The target is a glutaredoxin domain-containing protein from the 50 kb inversion clade.

Target sequence: MRKHDSPPPPPTAPAADGNPGSSAAVPEPAASVLKLVSDTAVIIIAKRGCCMCPVVQKLLQGQGVNPPLYEFDDEHEAMVAAAVSGTVVGGGAKVVEFPAVFVGGKYFGGLERVMAAHISGELVPALKQAGALWL

Starting minibinder sequence: MKRKEYFKEIVEIFIEILKEYIKKNPLKGKKKKKVEKIMKKLEKIKNGDDDHDLREVFKDFKKFFRN

This is the structural model for those sequences.
């Protein structure tokens, strides 16, 4: 055997064994939200029981996308808000409003911004640029 | 032309959401009157027969759901 040196075993981080619920899976909700925002072309982040989420959902669905909705509980609101605010380019004074829409891994805006973009005709181009719209 | 169509779509979404809310939540007294007033304003805006700004109706909508 020319090369029989065993490669090191892959990391067997047993974070996900038979008890994902007991570990609550994620050390903090912030990490879960950041991953979802990064992995998803368009996503809505909102507090559970949000009355305005249907408006955002219907508006985006009307454009031909079906964004997942991530809901967080009241106890996690500050943590989630802080985490997603850290993803705002330039670290500007932009305040994340919930329901918060993220497009292409970047904060697009809240309900008022989405409505304004729709009225101005900017919403579809933004969705296409992020690869969220299939045509 | 397209801006008017986009605007109308938003108004129709608000109307739809409000109708669904009324179905799921029995309303009484002042809350019922407030919802009916908001609905009438939305219908007038939808029909182009209104001097109200959608922003004002949106504020009423948000205030209603906050209280």
């Amino acid at each position: 055997m020319r090369k029989h040196d065993s490669p090191p075993p892959p990391p067997t981080a047993p974070a996900a064994d038979g008890n994902p619920g007991s570990s609550a899976a994620v050390p903090e909700p912030a990490a879960s939200v950041l991953k979802l925002v990064s992995d998803t072309a368009v996503i809505i982040i909102a507090k559970r029981g949000c009355c305005m989420c249907p408006v955002v959902q219907k508006l985006l669905q009307g454009q031909g996308v079906n964004p997942p909705l991530y809901e967080f509980d009241d106890e996690h609101e500050a943590m989630v808000a802080a985490a997603v605010s850290g993803t705002v380019v330039g670290g500007g004074a932009k305040v994340v409003e919930f329901p918060a829409v993220f497009v292409g891994g970047k904060y697009f805006g809240g309900l008022e911004r989405v409505m304004a973009a729709h009225i101005s005709g900017e919403l579809v181009p933004a969705l296409k640029q992020a690869g969220a719209l299939w045509l | 032309m397209k801006r008017k169509e986009y605007f109308k779509e938003i108004v129709e979404i608000f109307i739809e959401i409000l109708k669904e809310y009324i179905k799921k939540n029995p309303l009484k007294g002042k809350k019922k009157k407030k919802v009916e007033k908001i609905m009438k304003k939305l219908e007038k805006i939808k029909n182009g027969d209104d001097d109200h700004d959608l922003r004002e109706v949106f504020k009423d909508f948000k205030k209603f759901f906050r209280n």

All structures here were generated by a model, and the effects on binding were predicted from them, not measured.

The first step, E20M/F65L, lowered computed binding relative to the starting design, which served as the reference. In the binder's first helix, E20 had only grazed target K58, while F65 in its third helix had rested against target C51 and M52. The variant could not be placed reliably on the target, so there were no new contacts to inspect, and the loss could not be assigned to either substitution.

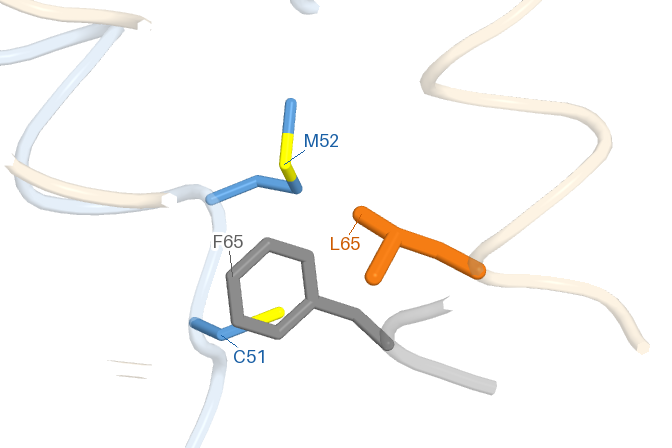
Binder substitution F65L beside target C51 and M52, with the old side chain in gray, the new one in orange and target residues in blue. In every panel, a dashed line is a polar contact in that particular model; the description keeps to bonds found in a majority of the models.

With E16A/F58Y, computed binding stayed about level. Alanine gave up the salt bridge and packing between binder E16 and target K58. At binder position 58, tyrosine kept the ring's contacts with target L111, E112 and M115 and also reached M52. Either the salt bridge mattered little or the two changes offset each other, and neither was kept.

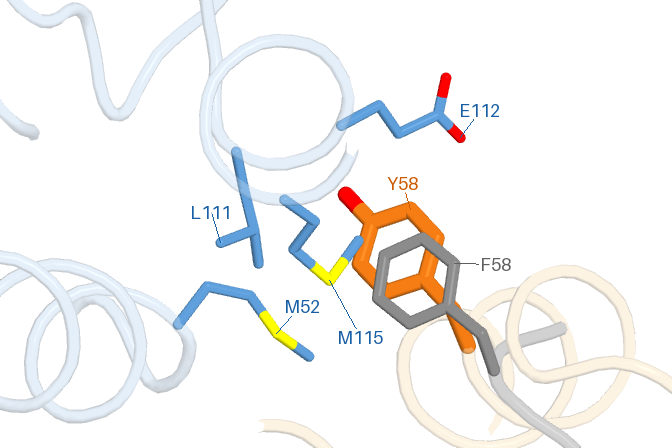
F58Y among target M52, L111, E112 and M115.

Next came I13T, and computed binding went down. Binder I13, in the first helix, had lain against target V55, K58 and L59, whereas the threonine variant had no dependable bound arrangement. Threonine is branched like isoleucine but is smaller and carries a hydroxyl, which probably suited this largely nonpolar patch poorly. The reference kept I13.

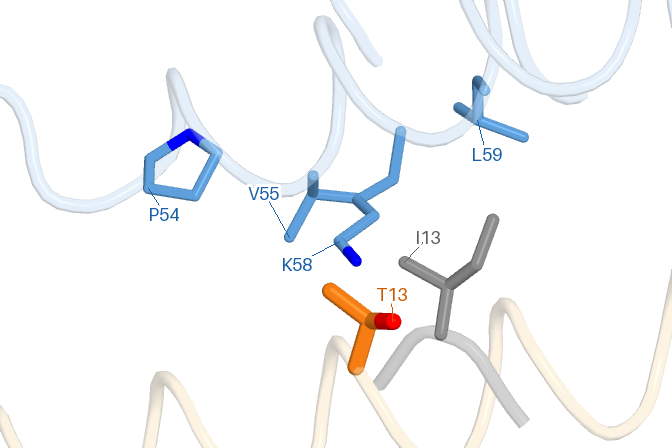
I13T with target P54, V55, K58 and L59.

I10L made little difference to computed binding and was not adopted. From the first helix, binder I10 had touched target L59, M115, H118 and I119, and leucine retained all of these but H118. The site appeared to accept a differently branched hydrocarbon of the same size.

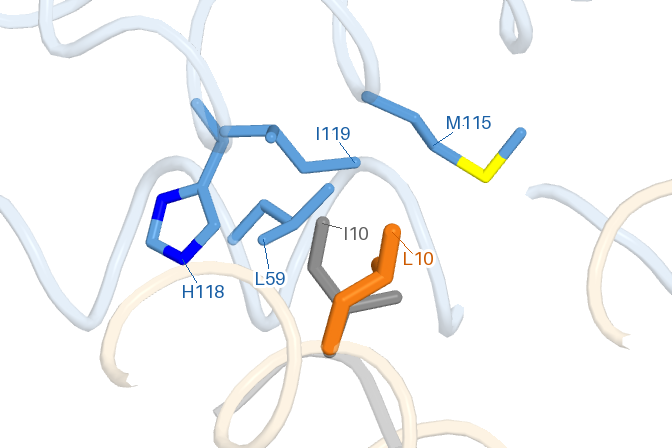
I10L facing target L59, M115, H118 and I119.

Y6D/F7Y/E9V/I10N sent computed binding sharply down. In the reference, binder Y6 had packed against target H118, I119 and G121, and both its backbone and binder E9 had hydrogen-bonded to H118. Binder F7 had brushed target I119, beside the patch occupied by I10. No trustworthy complex emerged for the variant, which was discarded. Placing charged aspartate and polar asparagine where a ring and a hydrocarbon had packed was a plausible cause, but the four effects could not be separated.

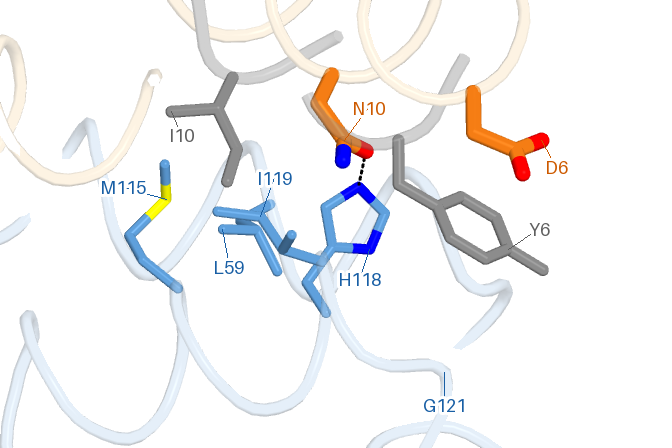
I10N and Y6D near target L59, M115, H118, I119 and G121.

After F7R/F65L, computed binding was essentially unchanged, and the reference stood. Arginine at binder position 7 lay more fully against target I119 than phenylalanine had, while leucine at 65 held on to target C51 but lost M52. Tolerance of F65L here cast suspicion on E20M in the first step, although F7R might have masked a cost.

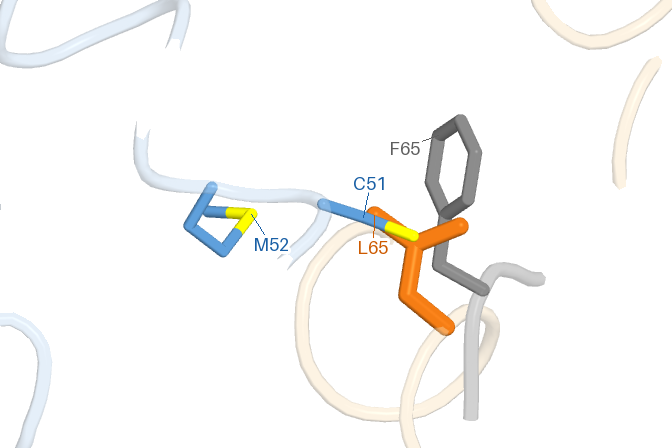
F65L next to target C51 and M52.

The pair Y6K/F7L raised computed binding and became the new reference. Lysine at binder position 6 still leaned on target H118 and I119, but the contact with G121 and the backbone hydrogen bond to H118 were gone. Binder L7 only skimmed target I119, as phenylalanine had. These contacts did not explain the gain.

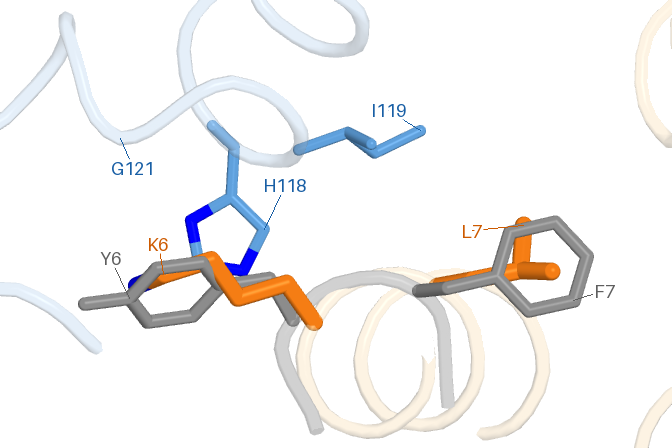
Y6K and F7L alongside target H118, I119 and G121.

On that background, R3P/K6R/E16D/R55F moved computed binding up, and all four substitutions were carried forward. In the third helix, binder R55 had formed a salt bridge with target E112; phenylalanine instead spread across E112, M115, A116 and I119. Arginine at binder position 6 kept lysine's contacts, reached target G121 and hydrogen-bonded to the backbone of I119, and binder L7 settled against I119 as well.

Meanwhile, binder P3 lost most of the contact that R3 had made with target I119, and the shorter D16 no longer paired with target K58. The added nonpolar packing and hydrogen bond may have outweighed those losses, though no single substitution could be credited.

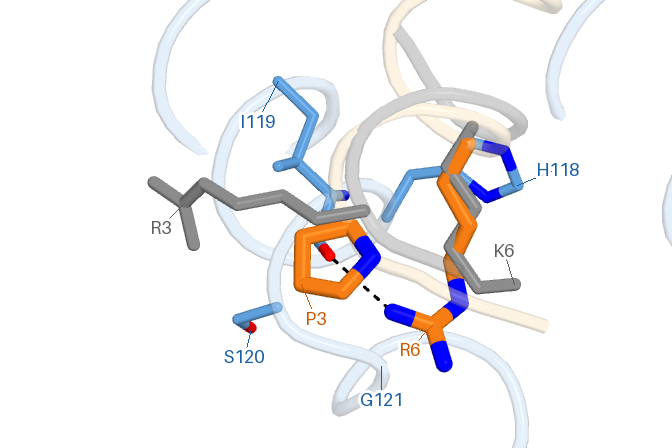
K6R and R3P by target H118, I119, S120 and G121.

When F55Y/F65Y was tried, computed binding fell. Binder Y55 still met target E112 and M115 but lost A116 and I119, while Y65 kept the contacts with target C51 and M52. A hydroxyl is costly to bury without a partner, which might explain the retreat at position 55, although a cost at 65 could not be excluded. Both phenylalanines stayed.

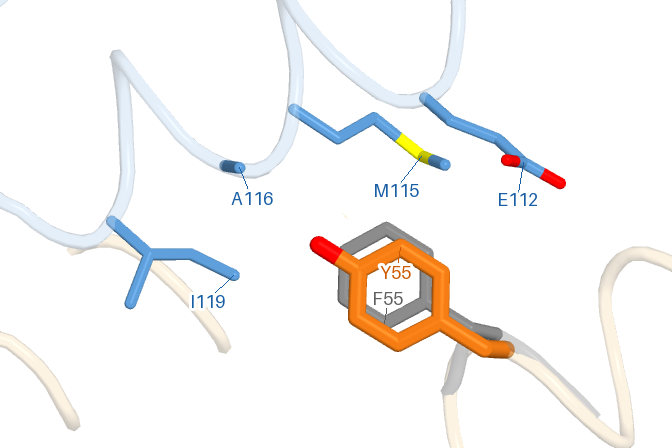
F55Y with target E112, M115, A116 and I119.

E9Q/F14Y left computed binding roughly where it was and was set aside. Glutamine preserved the hydrogen bond from binder position 9 to target H118, suggesting that a negative charge was unnecessary there. Further along the first helix, Y14 sat against target V55 and M115 as phenylalanine had. Binder F55 lost its contacts with target M115, A116 and I119 without an evident penalty, a reason for caution about blaming the similar loss in the previous step.

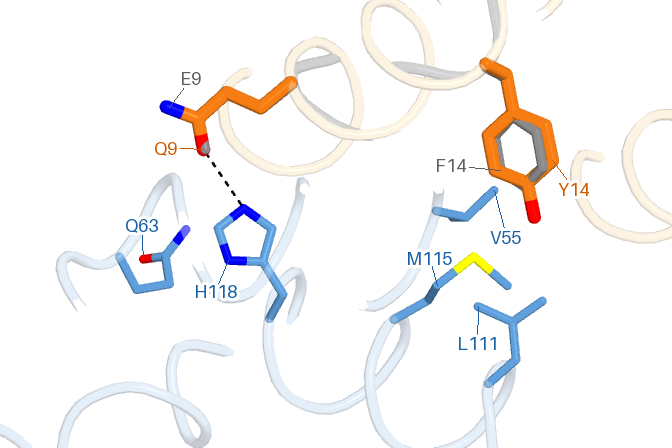
F14Y and E9Q amid target V55, Q63, L111, M115 and H118.

With P3I/L7F, computed binding dropped, so the reference retained P3 and L7. Binder position 3 remained at the fringe of target I119, and position 7 packed against it with either side chain. Farther away, binder F58 lost a contact with target M52 that it had in the reference. A subtle shift in the binder's seating was possible, but the local contacts offered no explanation.

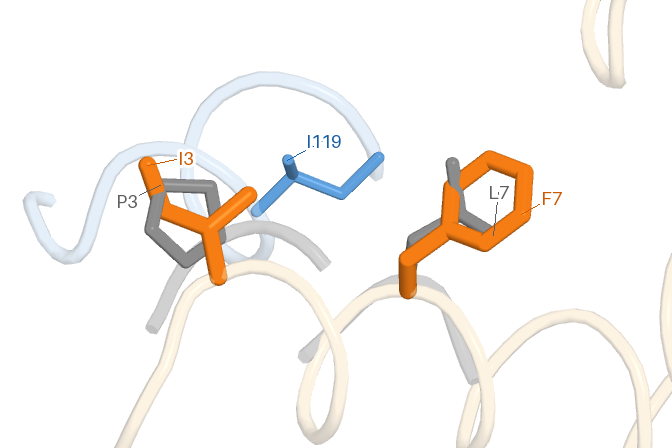
L7F and P3I around target I119.

P3A/I10S brought computed binding down steeply and was rejected. Alanine at binder position 3 was as marginal to target I119 as proline had been. Serine at 10 kept target M115 and I119 but lost L59 and H118. In addition, binder R6 parted from target G121, and binder F55 from target M115 and I119. A new contact between binder Y21 and target C51 and a salt bridge between binder K62 and target E97 did not compensate. The likelier cause was the small, polar serine leaving a hydrophobic site underfilled.

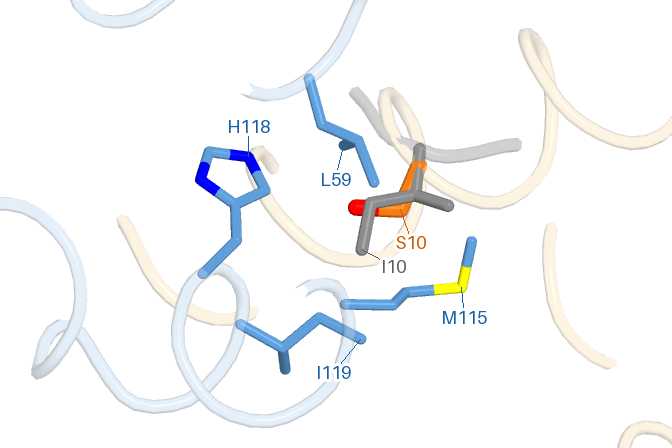
I10S opposite target L59, M115, H118 and I119.

R6N/F58E produced no appreciable shift in computed binding and was not retained. Binder N6 stayed against target H118 and I119, losing G121 and hydrogen-bonding to the backbone of H118 instead of I119. Binder E58 lost target M52 but still lay along L111, E112 and M115, despite bringing its negative charge close to that of E112. Elsewhere, binder K62 formed a salt bridge with target E112, and target M52 gained binder F14 as a neighbor while losing F65. These rearrangements may have cushioned the repulsion.

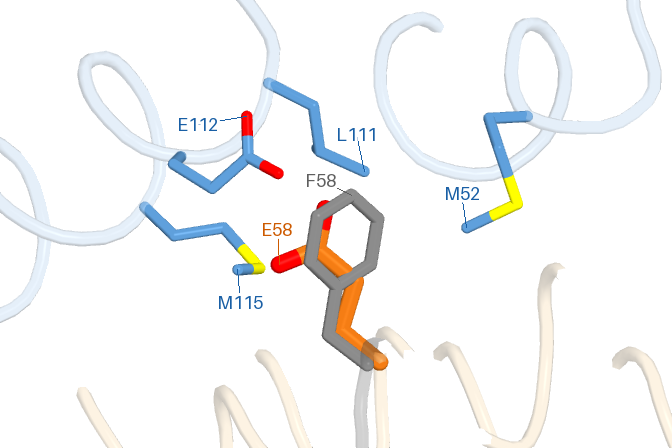
F58E beside target M52, L111, E112 and M115.

The single substitution I17V increased computed binding and entered the reference. Valine, one carbon shorter, met the same target residues from the first helix: P54, V55 and K58. Binder F65 also lost its contact with target M52. The smaller side chain may have fitted more comfortably, but the contacts alone did not reveal why it helped.

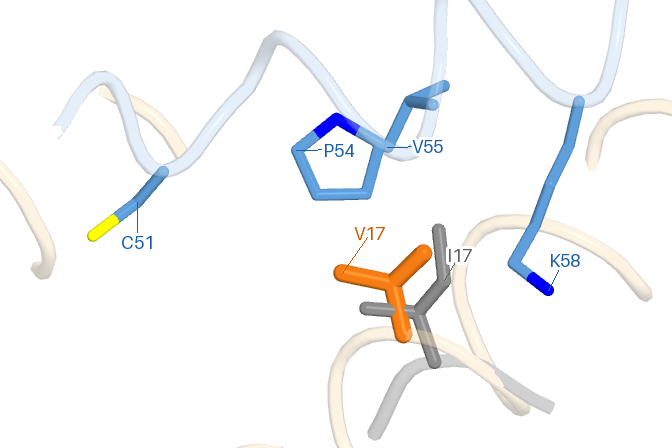
I17V near target C51, P54, V55 and K58.

Following Y21W/R66A, computed binding held about steady. The larger tryptophan reached from the binder's first helix to target C51, where tyrosine had made no lasting contact. Binder position 66, in a loop, did not engage the target consistently as either arginine or alanine. The extra contact seemed to add little, and the reference was unchanged.

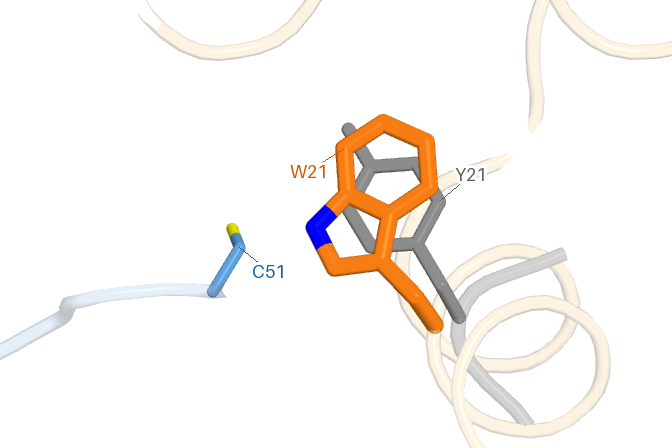
Y21W next to target C51.

I10S/R66A caused a large fall in computed binding and was dropped. Where binder I10 had packed against target L59, M115, H118 and I119, serine made only glancing contact with L59, H118 and I119. Binder A66 again stayed out of the interface. Because R66A had just been tolerated, the result pointed to I10S. It also matched the wider pattern at position 10, where leucine was accepted but every variant with a small polar residue fared much worse.

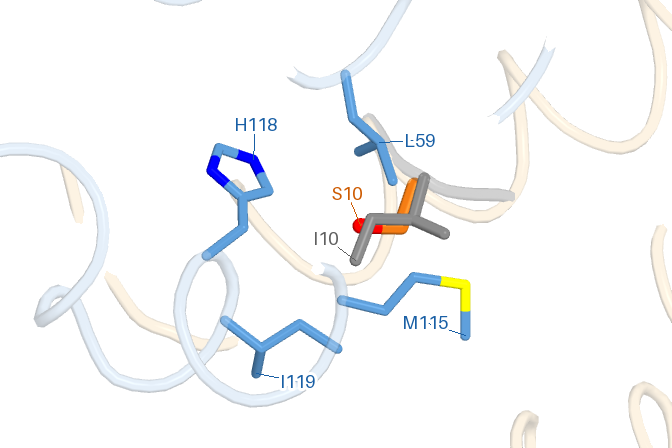
I10S with target L59, M115, H118 and I119.

For F58L/R66A, computed binding was comparable to that of the reference, which stayed in place. Binder L58 kept target E112 and M115 but did not reach M52 or L111, and position 66 remained uninvolved. Binder L54 now touched target M115, and binder K62 formed a salt bridge with target E112, perhaps making up for the missing ring.

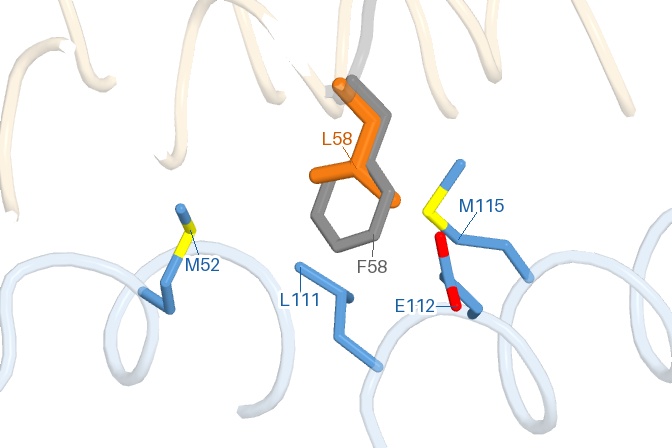
F58L among target M52, L111, E112 and M115.

F58L/F61M took computed binding up, and both substitutions were kept. This time binder L58 lay against target L111 as well as E112 and M115, while M61, a turn along the third helix, took over phenylalanine's contact with target M52. Binder L54 gained target M115, and binder F65 regained target M52 as binder K62 lost it. Since F58L had been neutral alongside R66A, the gain probably came from F61M or from the pairing. Flexible methionine may have let the neighboring side chains settle better than a rigid ring did.

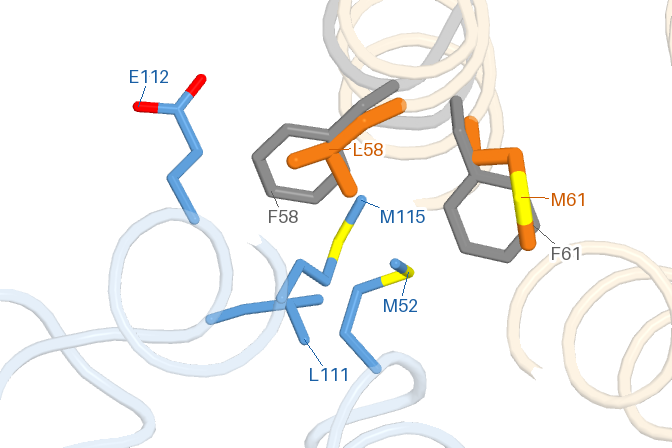
F58L and F61M facing target M52, L111, E112 and M115.

That variant was the best design overall, with computed binding far above the start and a confidently predicted interface. It differed from the starting sequence by R3P/Y6R/F7L/E16D/I17V/R55F/F58L/F61M.

Final minibinder sequence: MKPKERLKEIVEIFIDVLKEYIKKNPLKGKKKKKVEKIMKKLEKIKNGDDDHDLFEVLKDMKKFFRN

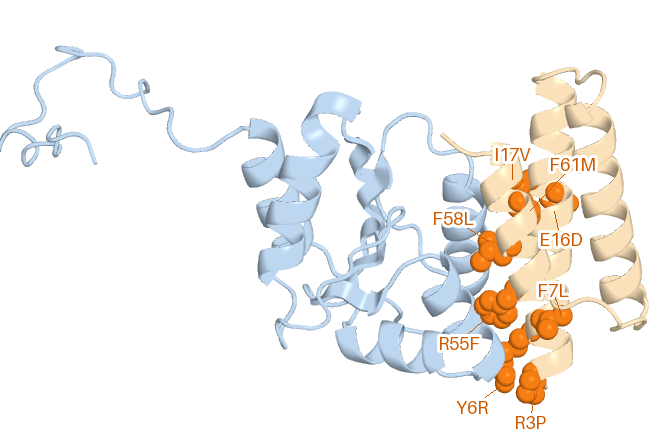
The whole final complex, with the target in pale blue, the binder in pale orange and side chains that differ from the start as orange spheres.

Taken together, the predictions favored a binder that covered the target's largely nonpolar surface with its first and third helices. On the first helix, the clearest preference was for a substantial aliphatic side chain, isoleucine or leucine, at position 10, against target L59, M115 and I119. Along the target's P54 to L59 stretch, isoleucine was preferred to threonine at binder position 13 and valine to isoleucine at 17, while either phenylalanine or tyrosine served at 14. Near target H118 and I119, the favored design had hydrogen-bonding residues at binder positions 6 and 9 and leucine at 7. Arginine at 6 and glutamate at 9 were retained, but neither charge appeared essential.

On the third helix, the predictions favored hydrophobic side chains: F55 over target M115, A116 and I119, L58 with M61 around target L111, M115 and M52, and F65 by target C51 and M52. These preferences came from combined substitutions, and binder position 58 accepted quite varied chemistry. The starting salt bridges to target K58 and E112 appeared replaceable, although binder E20 paired with K58 in the final model.

Above all, the predictions argued against small polar residues at binder positions 10 and 13. The pairs E20M/F65L, F55Y/F65Y and P3I/L7F also lowered computed binding and were best avoided, though the responsible member of each remained uncertain.